# Side-chain changes in a minibinder against a Sphingobacterium DUF4625 protein

The target was a DUF4625 domain-containing protein from Sphingobacterium, and the sequence used may represent just one of its domains.

Target sequence: MKKNILPLFTVISLLVFGSCSKDNPVPVTDQEELGTAELIFTEVKVEPHDDHFHYNDFEGAEKQSIKFTGKDLSAPANAHMHLHVGKTYRFELKATDFAGRPAEQTFIDSEEQHFAFWLNAPASSMKVIFADKKADKTRVKVGTVGYISVLKETNAFELRYIMRHLNPGVKSKIDLVNDIQNKDFTKFGGANDLDLKFEMHFVGEEHSH

The binder was a 70-residue miniprotein.

Starting design: MKKILEVEKDGKIIAQIFKENDEHPAALFRGKKGEMFFVLELSEEELIELLKEQNPEVLEEYLKAKKELE

Structure prediction before any mutation:
Amino acid sequence: MKKNILPLFTVISLLVFGSCSKDNPVPVTDQEELGTAELIFTEVKVEPHDDHFHYNDFEGAEKQSIKFTGKDLSAPANAHMHLHVGKTYRFELKATDFAGRPAEQTFIDSEEQHFAFWLNAPASSMKVIFADKKADKTRVKVGTVGYISVLKETNAFELRYIMRHLNPGVKSKIDLVNDIQNKDFTKFGGANDLDLKFEMHFVGEEHSH
Amino acid sequence: MKKILEVEKDGKIIAQIFKENDEHPAALFRGKKGEMFFVLELSEEELIELLKEQNPEVLEEYLKAKKELE
Repeated sequence: MKKNILPLFTVISLLVFGSCSKDNPVPVTDQEELGTAELIFTEVKVEPHDDHFHYNDFEGAEKQSIKFTGKDLSAPANAHMHLHVGKTYRFELKATDFAGRPAEQTFIDSEEQHFAFWLNAPASSMKVIFADKKADKTRVKVGTVGYISVLKETNAFELRYIMRHLNPGVKSKIDLVNDIQNKDFTKFGGANDLDLKFEMHFVGEEHSH
Repeated sequence: MKKILEVEKDGKIIAQIFKENDEHPAALFRGKKGEMFFVLELSEEELIELLKEQNPEVLEEYLKAKKELE
């Protein structure tokens, strides 16, 4: 062939396309973005047991959830949740990739680079603790599983759940107990993997109907 | 956890305050509307504010017990 310019440029273009890995089942394009997220709240009873406490399921417990969908992982229009003063709820994050595969475990697998924040609750209206476990049952604090105790009645407010991807070494600067509701969370360098917002209302017993 | 306070009223335990070595109290107590509050990993400020709202009698007993330990 007398002109090699076209074949050379074509080979260069093919080298750019050849950089894609199509055999890799780990976070390729179909796993790097979440398709859905869900926050699930289940009423629990807290019971003393010798030298520790259990969070127990029981018959008739409230269970509520909000599923976040679409490009921005938005709550359904007019979504509104009530939680009751004096109760404790287990929260659980569920997430799927675009293939519908569970994805929340990736935050736990990289626990040194993940921490959740619960924001916008009126001061002293709730207490949040984290109770995540690795596959080997080792306890960690990430925020995919935990408990919310509702302490005061509020007006309706926009509760915000952030899953933050932290820069290396940043998690050691976080108070894993006291910073969960820290509105200045951006001082912990990183970026947000999730930013879920929905309407919450902490209600007294007489408002439960 | 080590129980540091137990409050009894009318023959029933109405509050238990616990402390670990890490200075994060836990509290189990009956609220003003009959709720059973159980909250872990409280700061002392959070505990005082919660008891002030929900059960001032237990707050008074907590503060007495704290003062006697000092």

The site was made mostly of strands and loops. On the target, V46, P48, F53 and Y55 formed one largely nonpolar patch, and V85, G86 and L151 formed another, with K127, I129, S149 and V177 also in the site. A script chose the mutations, and each was made on the running best and compared with it. Every structure, gain, loss and tie described here is a computational estimate, not a measurement.

## Round 1: F37V

Binder F37, on the fourth strand, rested against target V85, G86 and L151. Replacing it with valine was predicted to be unfavorable, so the starting design remained the running best.

The mutant could not be placed on the target with confidence. Valine is hydrophobic and suits a strand, but it probably lacked the reach to cover the patch as the ring had.

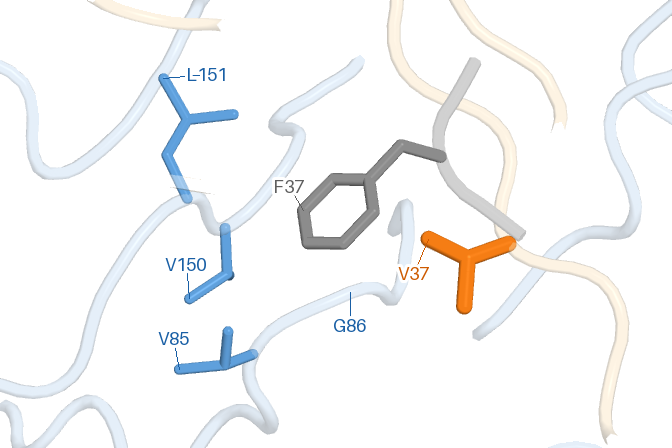
F37V is shown near target V85, G86, V150 and L151, with the old side chain in gray, the new one in orange and target residues in blue. These views use one predicted model apiece and draw its polar contacts as dashes; the text counts only contacts that most of the models share.

## Round 2: Q54R

Binder Q54, in the helix, only grazed target V85 and L151. In the model, Q54R made the binder less sticky toward the target, and it was dropped.

There was no reliable bound structure to inspect. A long cationic side chain might have been unwelcome beside those nonpolar residues and nearby target K152, but that is a guess.

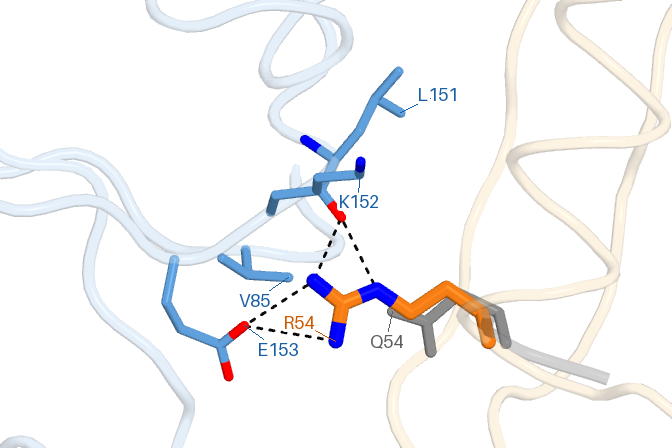
Q54R is shown with target V85, L151, K152 and E153.

## Round 3: F37G

This mutation removed the binder side chain that lay across target V85, G86 and L151. The change was predicted to hurt binding and was not kept.

Again, the binder's placement was uncertain. Glycine offers no side chain to bury and tends to destabilize strands. Together with F37V, the result suggested that this position needed a large nonpolar surface.

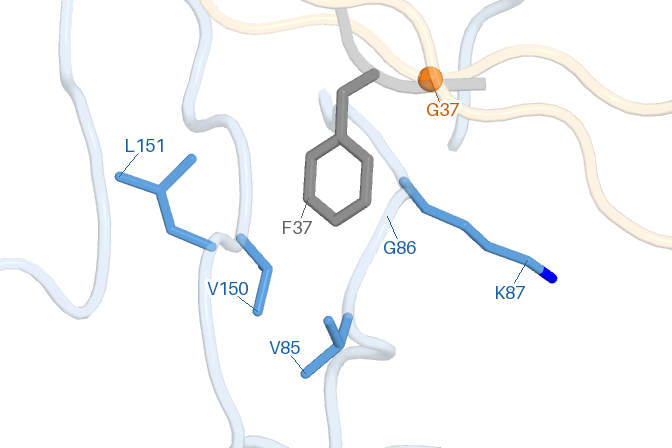
F37G is shown with target V85, G86, K87, V150 and L151.

## Round 4: L42R

Binder L42, in the loop after the fourth strand, made light contact with target K127. According to the calculation, L42R appeared to compromise binding, leaving the running best unchanged.

No trustworthy complex emerged. One plausible cause was charge repulsion, since arginine would have sat near K127, which already formed a salt bridge with binder E46.

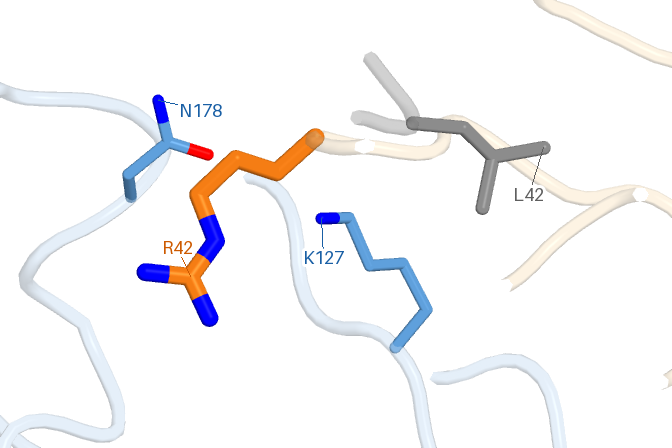
L42R is shown with target K127 and N178.

## Round 5: L28Q

Binder L28, on the third strand, leaned on target P48. Glutamine here was computed to be unfavorable and was discarded.

The model did not settle on a convincing binding mode. A proline ring presents mostly hydrocarbon, so it probably gave the polar amide little in return for shedding water.

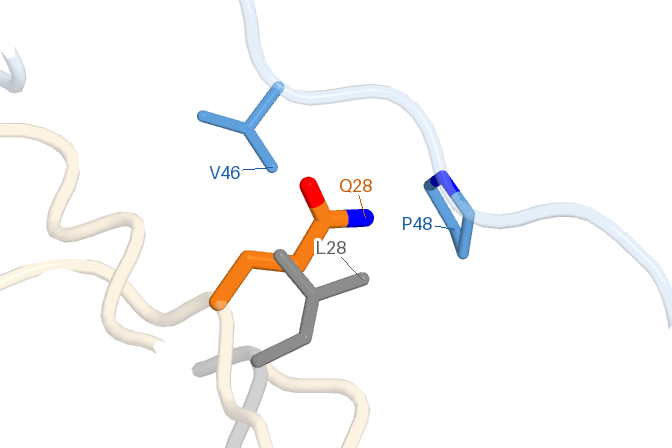
L28Q is shown with target V46 and P48.

## Round 6: L28M

The same binder leucine against target P48 was next changed to methionine. In the prediction, L28M made the binder much stickier toward the target, and it became the running best.

M28 itself only brushed P48, but the interface shifted around it. Binder A26 gained contact with target F53, and binder F38 formed a backbone hydrogen bond to target S149, while binder V39 lost contact with S149. Methionine is unbranched and flexible but, unlike glutamine, nonpolar. It may have let the binder's sheet seat better while keeping the patch hydrophobic.

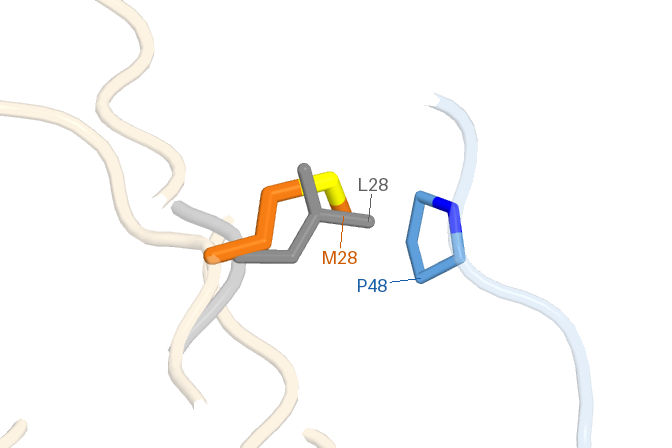
L28M is shown with target P48.

## Round 7: K33T

Binder K33, in a loop, formed a salt bridge with target E153. The K33T change was predicted to hurt binding, so the L28M design stayed in place.

T33 made no lasting contact with the target, and the backbone hydrogen bond from binder F38 to target S149 also disappeared. Short, uncharged threonine could not replace the ion pair, which may have helped hold the neighboring strand in position.

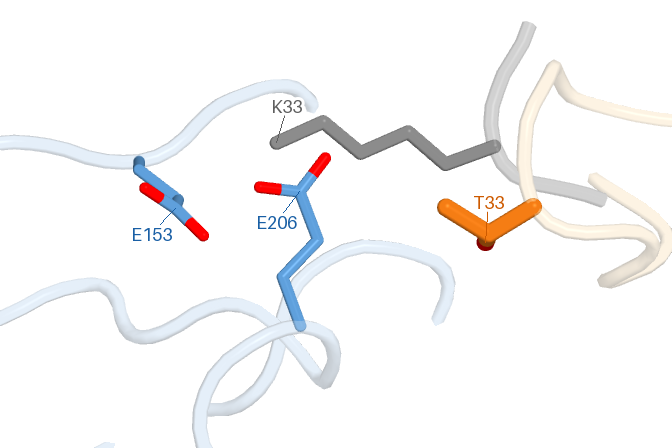
K33T is shown with target E153 and E206.

## Round 8: F18L

Binder F18, on the second strand, touched both P48 and F53 of the target in the running best. By the computed comparison, F18L appeared to compromise binding severely, and it was rejected.

L18 still reached F53 but no longer P48. Binder H24 also lost target V177, although binder V39 regained target S149. The broad, flat ring probably bridged the proline and the aromatic side chain in a way leucine could not.

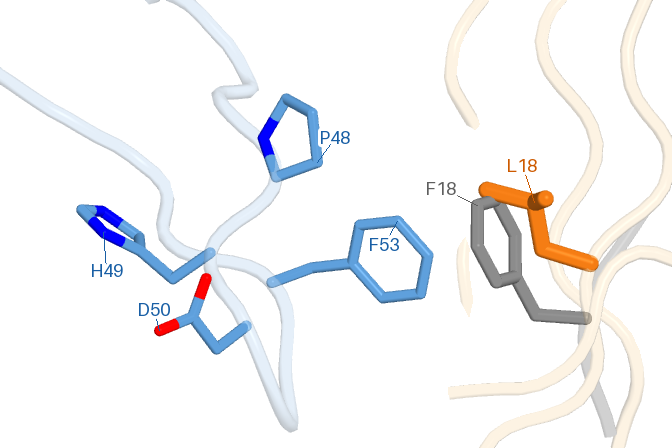
F18L is shown with target P48, H49, D50 and F53.

## Round 9: V39Y

Binder V39, on the fourth strand, sat against target K127. Tyrosine at this position was predicted to be strongly unfavorable and was not carried forward.

The complex could no longer be modelled with confidence. The likeliest reading was crowding, with a bulky ring pushing the strand away where it ran close to the target.

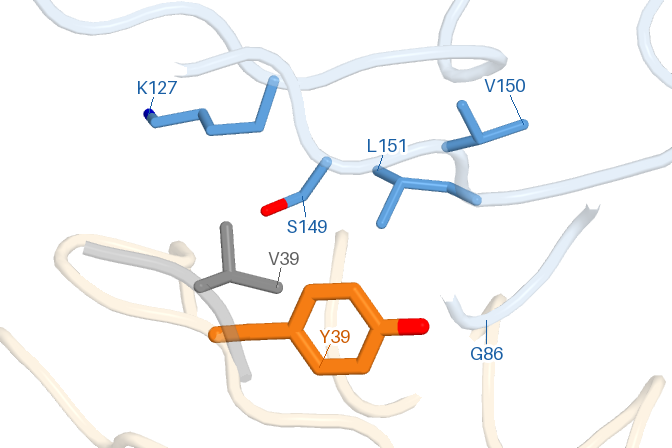
V39Y is shown with target G86, K127, S149, V150 and L151.

## Round 10: L40E

Binder L40, just past the fourth strand, contacted target F53, Y55 and I129. In the model, L40E made the binder far stickier toward the target, and it joined L28M in the running best.

E40 gave up I129 but stayed against F53 and Y55, adding a hydrogen bond to Y55. Binder M1 also picked up target D51 and H52. Glutamate probably suited this spot because its methylene groups could lie against the rings while its carboxylate accepted a hydrogen bond from the tyrosine hydroxyl.

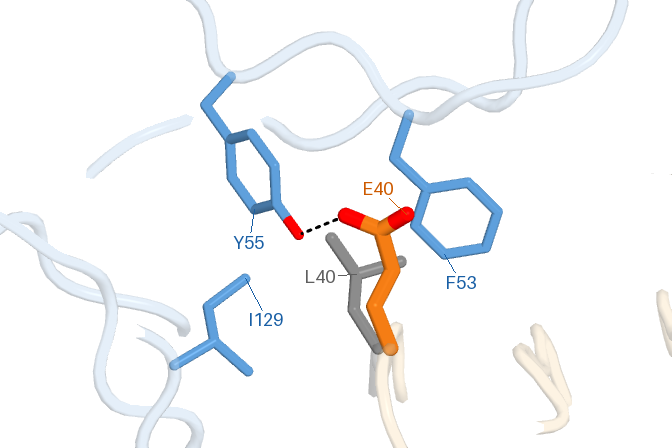
L40E is shown with target F53, Y55 and I129.

## Round 11: F38N

Binder F38, on the fourth strand, covered target V46, P48 and F53, and its backbone hydrogen-bonded to target S149. The F38N change was predicted to hurt binding badly and was dropped.

N38 kept only the V46 contact, and a renewed contact between binder E40 and target I129 did not compensate. The small polar side chain apparently left the hydrophobic patch underfilled. Loss of the hydrogen bond suggested that the ring had also helped position the backbone.

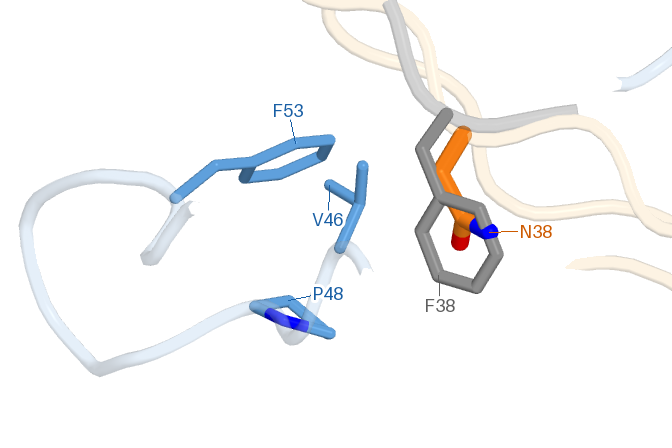
F38N is shown with target V46, P48 and F53.

## Round 12: F18V

This round returned to the binder ring spanning target P48 and F53. In the calculation, F18V appeared to compromise binding, so phenylalanine stayed.

V18 had no persistent target contact. Binder M1 lost target H52 and F53, and binder A26 lost F53 as well. Elsewhere, binder E40 reached target I129 and binder E53 reached target K152. Both aliphatic replacements at position 18 fell short, which pointed to a need for the ring, although they were tested on different backgrounds and could not be ranked directly.

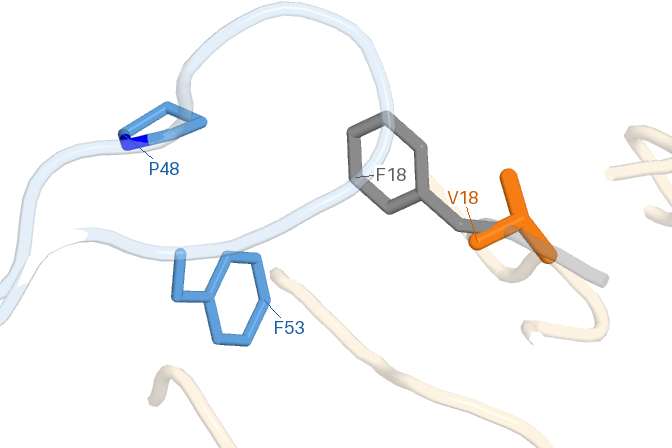
F18V is shown with target P48 and F53.

## Round 13: P25Y

Binder P25, on the third strand, had no regular contact with the target. P25Y was predicted to be favorable and was added to the running best.

Y25 made no regular contact either, and binder E46 lost a contact with target K127, so the contacts did not explain the gain. Proline lacks a backbone NH and fits poorly in many strands, so tyrosine may have steadied the binder's own sheet.

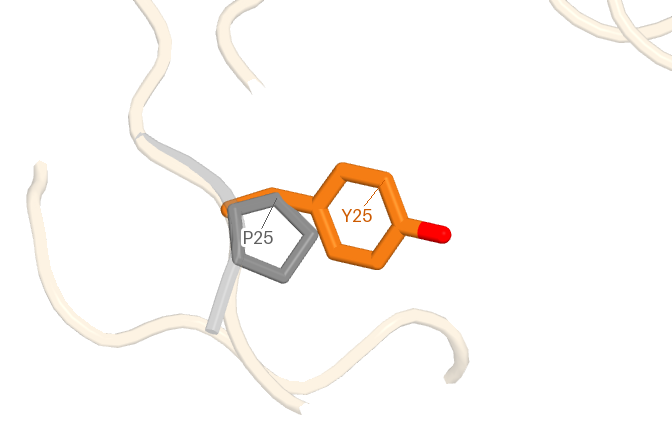
P25Y is shown with no target residue close enough to be drawn.

## Round 14: H24R

Binder H24, also on the third strand, lay against target V177. In the model, H24R left the binder about as sticky as before, and histidine was retained.

R24 touched V177 too, with no other contact changes. This contact seemed to need only some side-chain surface, which either residue could supply.

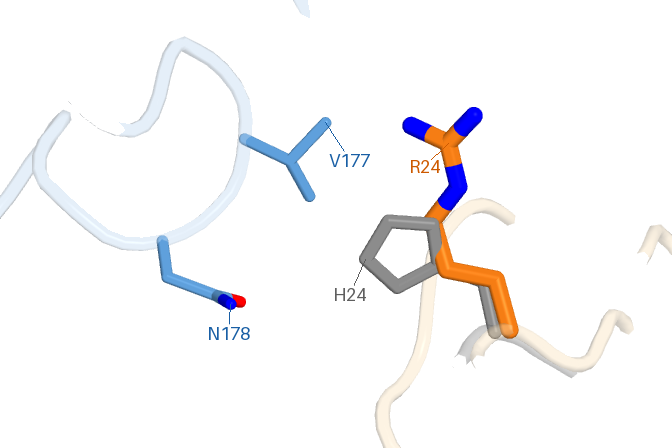
H24R is shown with target V177 and N178.

## Round 15: V39S

This mutation replaced the binder valine resting on target K127 with a smaller, polar residue. The change was predicted to be roughly neutral for binding and was not adopted.

S39 only skimmed target K127 and S149. Binder M28, F38 and E46 gained contacts with target V46, Y55 and K127, respectively, while F38 lost target P48 and binder E40 lost its packing against Y55. These shifts may have cancelled out. Alongside V39Y, the result suggested that size mattered more than hydrophobicity here.

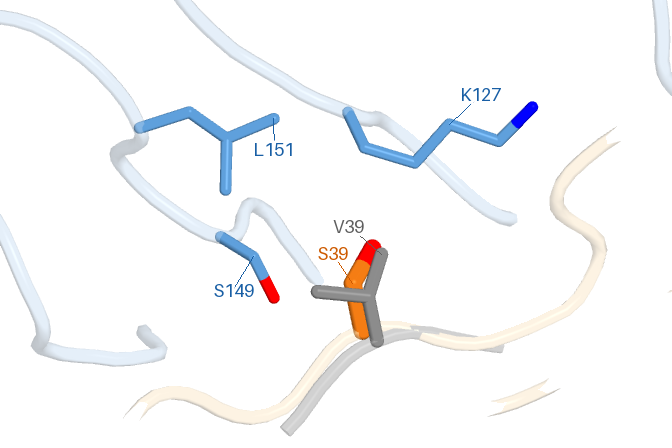
V39S is shown with target K127, S149 and L151.

## The overall best design

The best design carried L28M, L40E and P25Y. It was predicted to bind far better than the start, and its interface was modelled with confidence.

Final design: MKKILEVEKDGKIIAQIFKENDEHYAAMFRGKKGEMFFVEELSEEELIELLKEQNPEVLEEYLKAKKELE

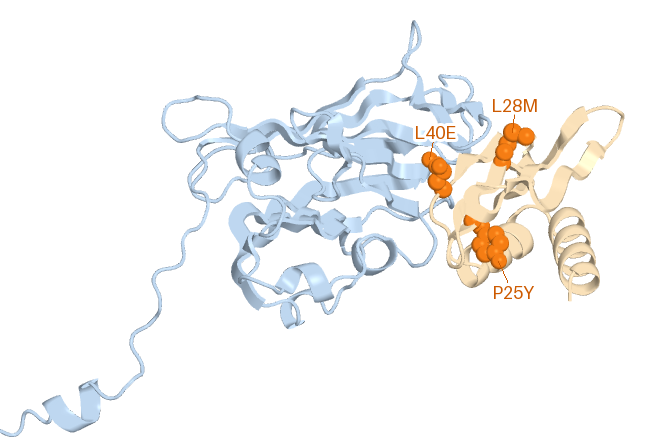
The final complex is shown with the target in pale blue, the binder in pale orange and the side chains that differ from the start as orange spheres.

## What this target wants from a binder

The predictions favored aromatic rings on both nonpolar patches: binder F18 and F38 over target P48 and F53, and binder F37 over target V85, G86 and L151. Every smaller replacement tried at those positions lost ground.

Around that core, they favored flexible, nonpolar methionine at binder position 28, glutamate at 40 to hydrogen-bond with target Y55, and lysine at 33 to pair with target E153. Tyrosine was preferred to proline at 25, possibly for the binder's own fold. Binder E41 bonded to the backbone at target K127 and paired with target K141 in the model, but its importance was never tested.

Binder position 39 accepted valine or serine, and 24 accepted histidine or arginine. The predictions argued against a bulky ring at 39, a polar amide at 28 or 38, and arginine at 42 or 54, both of which lay near target lysines.